Mutating a minibinder against a Paenibacillus PaaI family thioesterase

The starting design is a 67-residue minibinder that rests its first and third helices and its N-terminal loop against a PaaI family thioesterase from Paenibacillus.

Target sequence: MSNEQILRWDEIKERAQTSFWGYLGCELVHADEKEVVVRLDAKDHHLNMMGIVNGGVLSSLLDNTMGIAATAYKQDQNIVTGSLNVNFLRPMKLGILEARAHVTHATKRVLTIQGTIVNEQGELGTMATGTFHVRSPRAGG

Starting design: SSYFSPEAELFLIMLQIRRMAKRIDPDDLRDFLARIAGKSDEDAVEIAREFLHEQVDKIEAADEDDD

Binder Phe4, Glu9, Leu12, Ile13 and Arg49 surround target Trp9. The loop and the start of helix 1 meet the target strand from Glu27 to Ala31, while helix 3 covers target Ile6 and Arg8. Every structure and outcome here comes from computation, and none from an assay.

1. The first candidate combines Y3N, S5T and H53N. In the binder loop, Tyr3 rests on target Glu27 and Ser5 grazes the strand; in helix 3, His53 hydrogen-bonds to target Arg8. With these mutations, predicted binding improves, and this becomes the running best. Asn3 and Thr5 both pair backbone to backbone with target Leu28, and Asn53 bonds to the backbone of target Trp9. These main-chain bonds plausibly fix the binder in register.

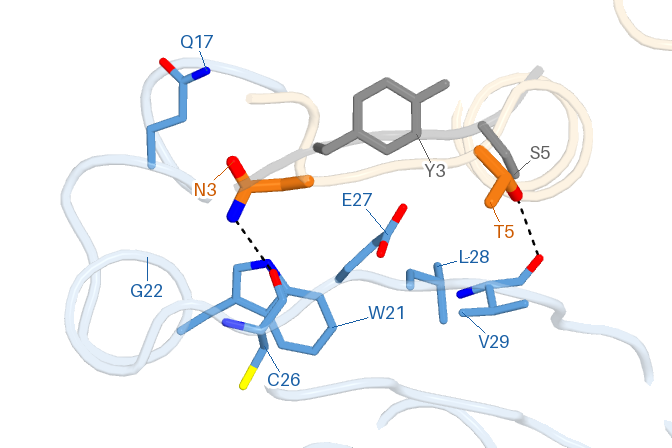
Y3N and S5T beside target Cys26, Glu27, Leu28 and Val29, with old side chains gray, new ones orange and target residues blue. Here and below, any dashes link polar atoms that lie close in one sampled model; the text counts only contacts that most of the models share.

2. Next come F4N, I13Y, R18Q and R49V. Binder Phe4, Ile13 and Arg49 all touch target Trp9, and Arg18 hydrogen-bonds to target Gln75. Predicted binding under these mutations is severely impaired. No reliable pose emerges, so contacts cannot explain the loss, though changing three neighbors of the tryptophan at once is a likely cause.

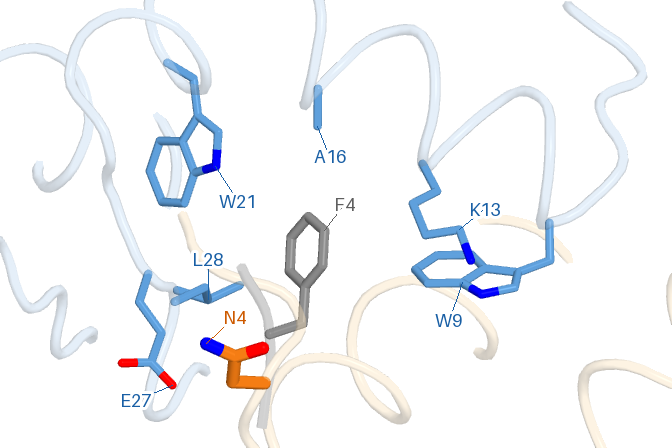
F4N laid onto the earlier design's pose, near target Trp9, Ala16 and Leu28.

3. F4M changes only the loop residue lying against target Trp9, Ala16 and Leu28. In this model, it appears to leave the binder better at binding the target, and it is carried forward. Met4 keeps the Trp9 and Leu28 contacts, while binder Asn3 trades a hydrogen bond to target Cys26 for one to Gln17. A flexible hydrophobic chain may let the loop settle more comfortably.

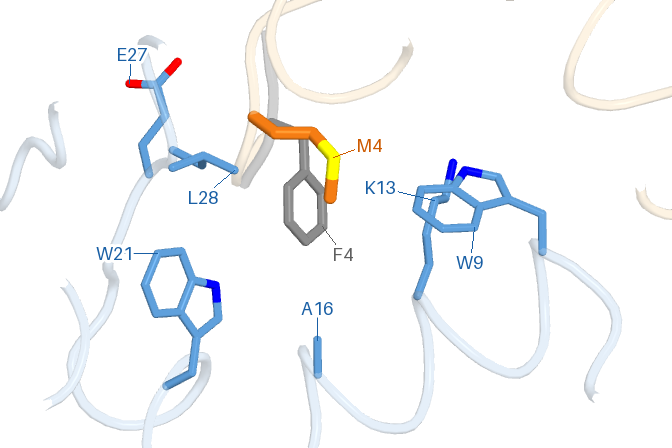
F4M among target Trp9, Ala16, Trp21 and Leu28.

4. N53H restores histidine where binder Asn53 touches target Arg8 and bonds to the Trp9 backbone. This one is flagged as probably much looser than the running best in the prediction. His53 bonds to Arg8 instead, and the pose shifts. As a lone mutation, it suggests that asparagine's small amide helps anchor helix 3 to the target main chain.

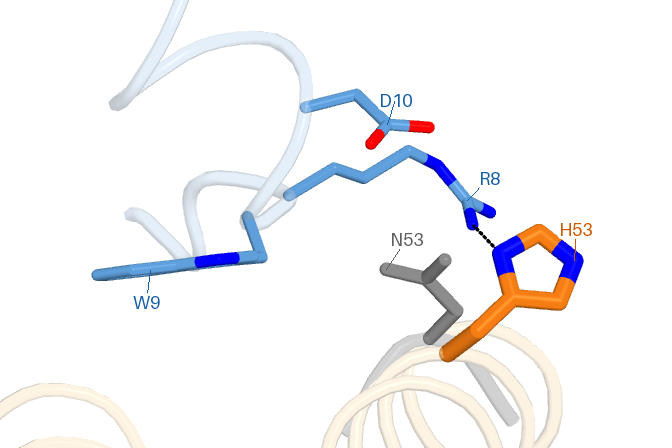
N53H beside target Arg8, Trp9 and Asp10.

5. M4W and R18S alter binder Met4, which sits on target Trp9 and Leu28, and binder Arg18, which bonds to target Gln75. With this pair, modelled binding weakens sharply. Trp4 lies on target Ala16 instead, Ser18 hardly reaches the target, and the pose shifts, breaking both loop backbone bonds to Leu28. The indole may be too bulky for this site.

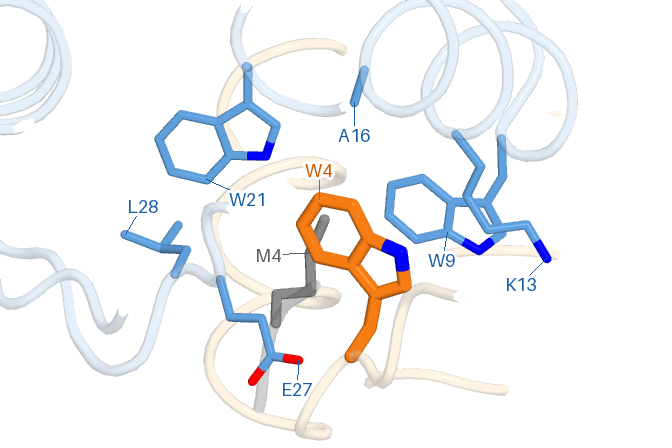
M4W near target Trp9, Ala16 and Leu28.

6. This candidate carries M4F, L15M, R49A and E60R. Binder Met4 contacts target Trp9 and Leu28, Leu15 meets target Gln75, Arg49 lies on Trp9 near target Lys13, and Glu60 skims target Ile6. Computed binding under the four is improved, and all are kept. Phe4 regains target Ala16, Met15 adds target Thr71, and Ala49 still touches Trp9. Arg60 bonds to the Ile6 backbone and forms a salt bridge with target Glu11. Better charge matching at 49 and 60 may contribute, but no mutation is isolated.

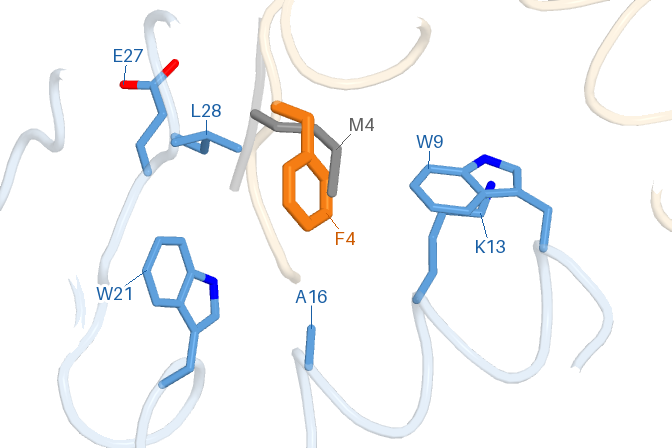
M4F among target Trp9, Lys13, Ala16 and Leu28.

7. N3E, E9Q, L52D and R60A are tried together. Binder Asn3 lies along target Glu27 and Leu28, Glu9 and Leu52 flank target Trp9, and Arg60 holds target Ile6 and Glu11. In this model, the binder appears far worse at binding. Glu3 and Asp52 find new hydrogen bonds, but Gln9 loses its bond to Trp9 and Ala60 makes no lasting contact. Losing the salt bridge and putting a charge beside the indole probably outweigh the gains.

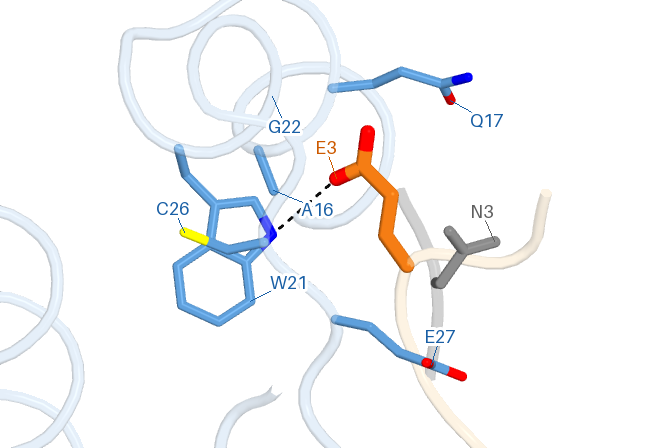
N3E near target Gln17, Trp21 and Glu27.

8. S1D, F11H and L12D follow. Binder Ser1 brushes target Gln17, Phe11 covers target Ala31, Asp32 and Ala72, and Leu12 spans target Trp9 and Leu28. The prediction flags this set as probably far looser than the running best. The binder cannot be placed with confidence, leaving no contacts to read. Burying aspartate between two nonpolar side chains would be expected to cost heavily.

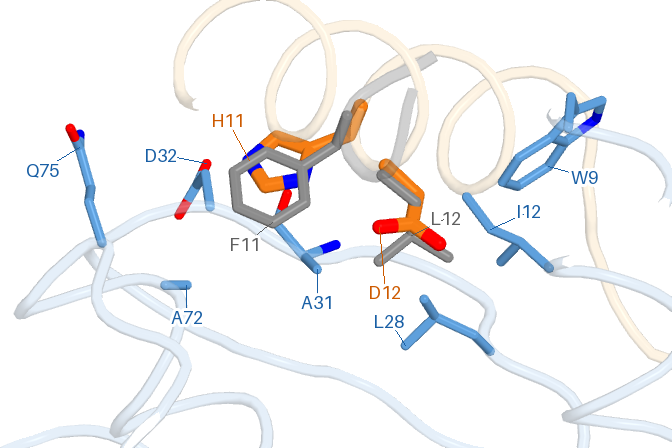
F11H and L12D with target Trp9, Leu28, Ala31 and Ala72.

9. F4A, A49I and N53Y change three binder residues around target Trp9: Phe4 and Ala49 lean on it, and Asn53 bonds to its backbone. With these mutations, predicted binding weakens. Ile49 retains the contact, but Ala4 scarcely meets the target and Tyr53 lacks the backbone bond. An underfilled hydrophobic site and the missing anchor could each contribute.

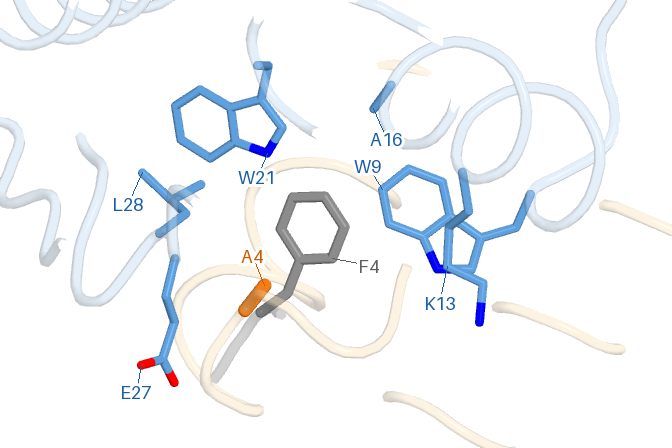
F4A near target Trp9, Ala16, Glu27 and Leu28.

10. L12R, I13Q and I59V affect binder Leu12, on target Trp9 and Leu28; Ile13, also on Trp9; and Ile59, on target Ile6. Modelled binding under this set is greatly impaired. Arg12 and Gln13 still reach Trp9, but Arg12 loses Leu28 and Val59 nearly leaves Ile6. Polar groups seem poor substitutes for hydrocarbon on this greasy surface.

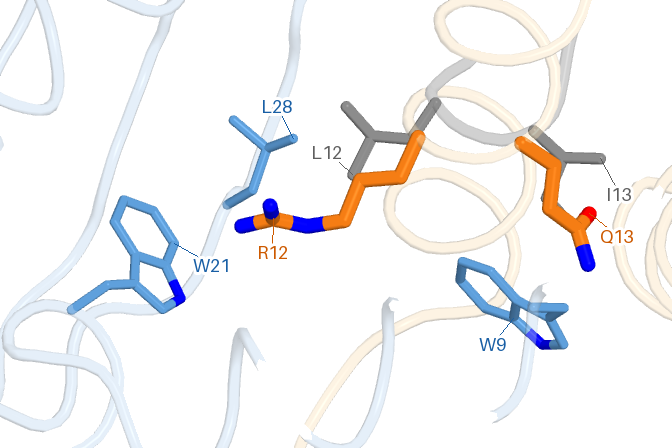
L12R and I13Q beside target Trp9, Trp21 and Leu28.

11. E7L and D63G remove two binder acids: Glu7, which lies against target His30 and hydrogen-bonds to it, and Asp63, which has no stable partner. In this model, the pair appears to leave the binder much worse at binding. Leu7 only grazes His30, and Gly63 remains off the interface. The lost polar bond is a likely cause, although glycine could also loosen helix 3.

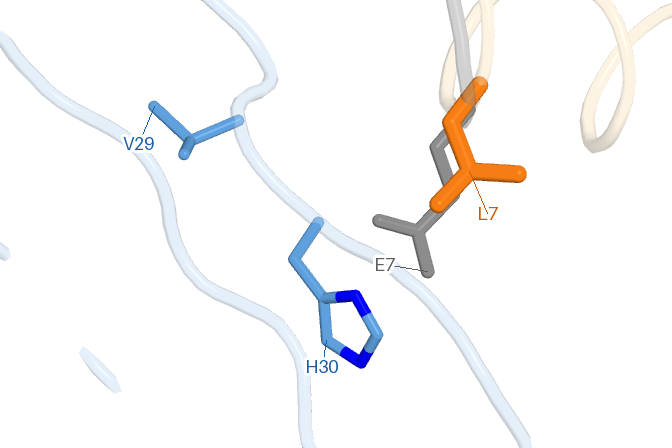
E7L beside target Val29 and His30.

12. This candidate has S1E, F4V, F11L and I13L. Binder Ser1 skims target Gln17, Phe4 and Ile13 border target Trp9, and Phe11 covers target Ala31, Asp32 and Ala72. It is flagged as probably much looser than the running best, as modelled. Glu1 bonds to Gln17 and Leu13 keeps Trp9, but Val4 retains only target Leu28 and Leu11 only Ala31. The loop's backbone pairing also goes. The smaller side chains probably leave both sites underfilled.

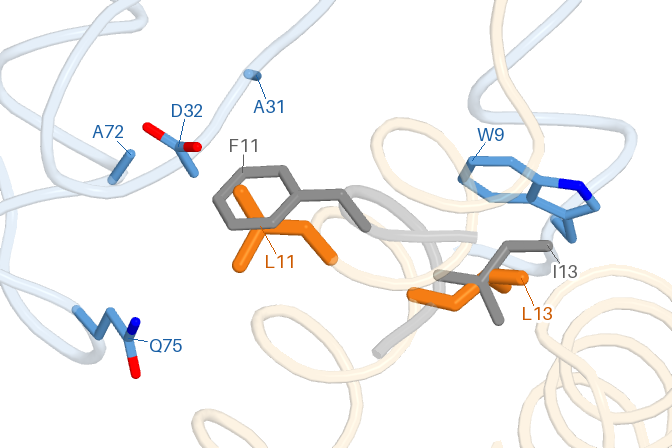
F11L and I13L with target Trp9, Ala31, Asp32 and Ala72.

13. R19K replaces a helix 1 arginine that makes a backbone hydrogen bond with target Asp76. With R19K, predicted binding holds about steady, and the running best is unchanged. Lys19 only brushes Asp76, and binder Glu9 loses its bond to target Trp9, suggesting that neither bond is essential.

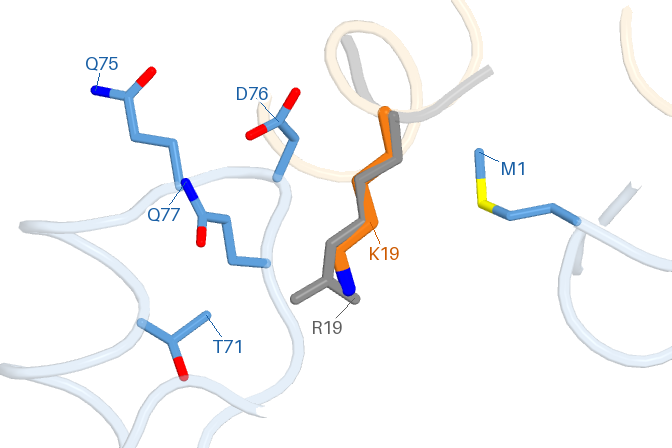
R19K near target Gln75, Asp76 and Gln77.

14. N53E, D57A and R60A all lie in helix 3. Binder Asn53 bonds to the target Trp9 backbone, while Asp57 and Arg60 form salt bridges with target Arg8 and Glu11, respectively. Computed binding under these mutations is strongly impaired. Glu53 merely rests on Arg8, and neither alanine holds a contact. The helix has probably lost too many polar attachments together.

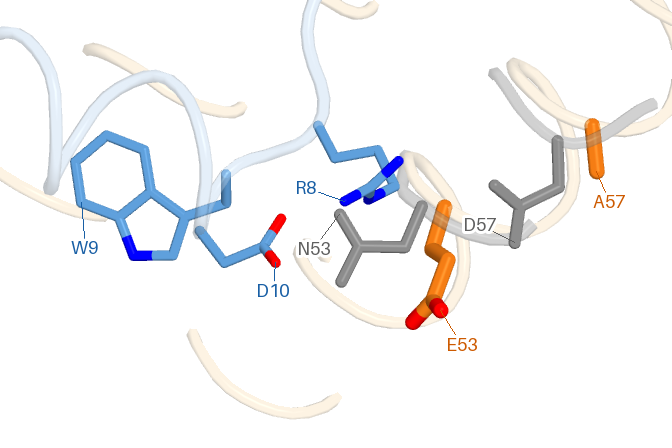
N53E and D57A beside target Arg8, Trp9 and Asp10.

15. T5S, F11P, M15I and R60E come next. Binder Thr5 lies on target Val29, Phe11 on the patch around target Ala31, and Met15 on target Thr71 and Gln75; Arg60 pairs with target Glu11. In this model, the binder appears far worse at binding the target. Ser5 keeps its hydrogen bonds, Ile15 keeps its contacts and Glu60 pairs with target Arg8, but Pro11 almost vacates its patch. Proline is a likely culprit, since it both removes the aromatic ring and tends to disrupt helices.

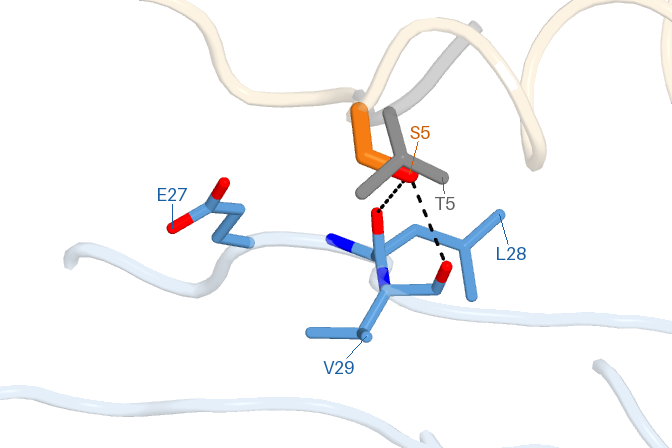
T5S along target Glu27, Leu28 and Val29.

16. E7T alone changes the binder glutamate that bonds to target His30. The prediction flags it as probably looser than the running best. Thr7 makes only glancing contact with target Val29 and His30. Taken with the leucine variant, this suggests that position 7 needs both reach and a polar tip.

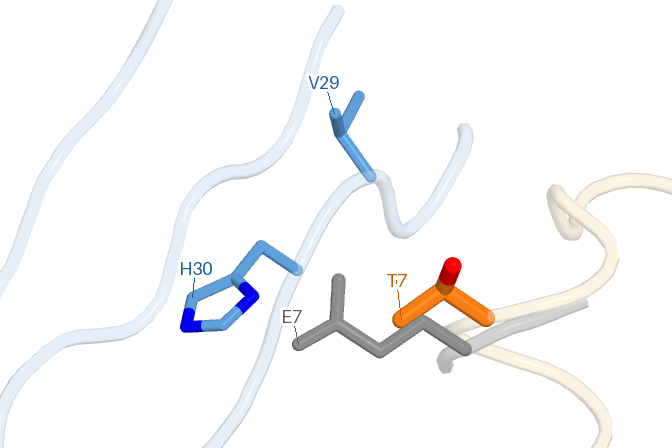
E7T beside target Val29 and His30.

17. A8G and M20L sit in helix 1, where binder Ala8 touches target Leu28 and Met20 has no persistent contact. With these two, predicted binding improves, and both are carried forward. Leu20 rests on target Ile6 and Gly8 hardly touches the strand, while binder Asn3 and Phe4 gain target Trp21. Leucine may add useful nonpolar contact, and glycine may let the loop draw closer, but their effects are not separated.

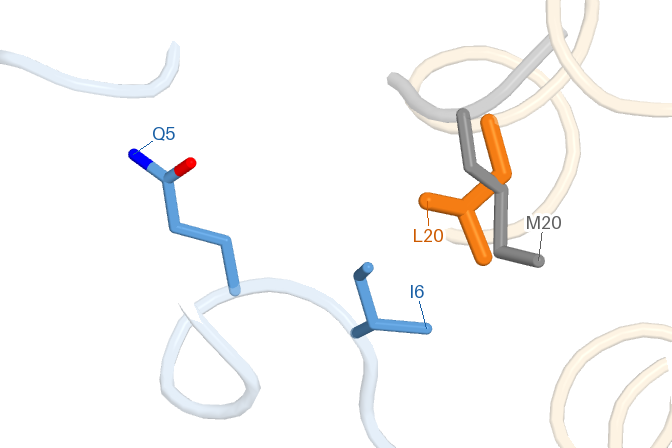
M20L near target Gln5 and Ile6.

Candidate 17 is the best design overall, with a confidently modelled interface and predicted binding far better than at the start. It carries Y3N, S5T, A8G, L15M, M20L, R49A, H53N and E60R.

Final design: SSNFTPEGELFLIMMQIRRLAKRIDPDDLRDFLARIAGKSDEDAVEIAAEFLNEQVDKIRAADEDDD

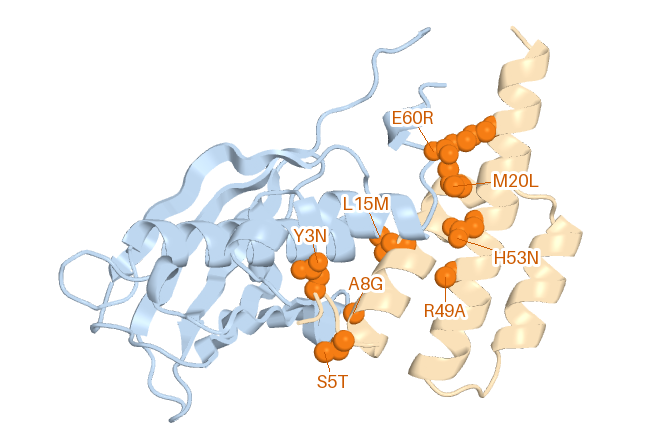
The whole final complex, with the target pale blue, the binder pale orange and side chains that differ from the start as orange spheres.

The predictions favor a hydrophobic cluster around target Trp9 and Leu28, built from phenylalanine or methionine at binder position 4, leucine at 12 and isoleucine at 13. Beside it, they favor binder Phe11 over target Ala31 and Ala72, and aliphatic side chains at 20 and 59 against target Ile6. The favored polar contacts are binder Asn3 and Thr5 pairing with the target strand, Glu7 reaching target His30, Asn53 holding the Trp9 backbone, and Asp57 and Arg60 matching the charges of target Arg8 and Glu11. Lysine is tolerated at binder position 19.

The clearest things to avoid, each tested alone, are histidine at binder position 53 and threonine at 7. With less certainty, because they come in combinations, the predictions also disfavor small, polar or oversized residues at 4, replacing the phenylalanine at 11, charges at 12 or 52, and stripping helix 3 of its salt bridges.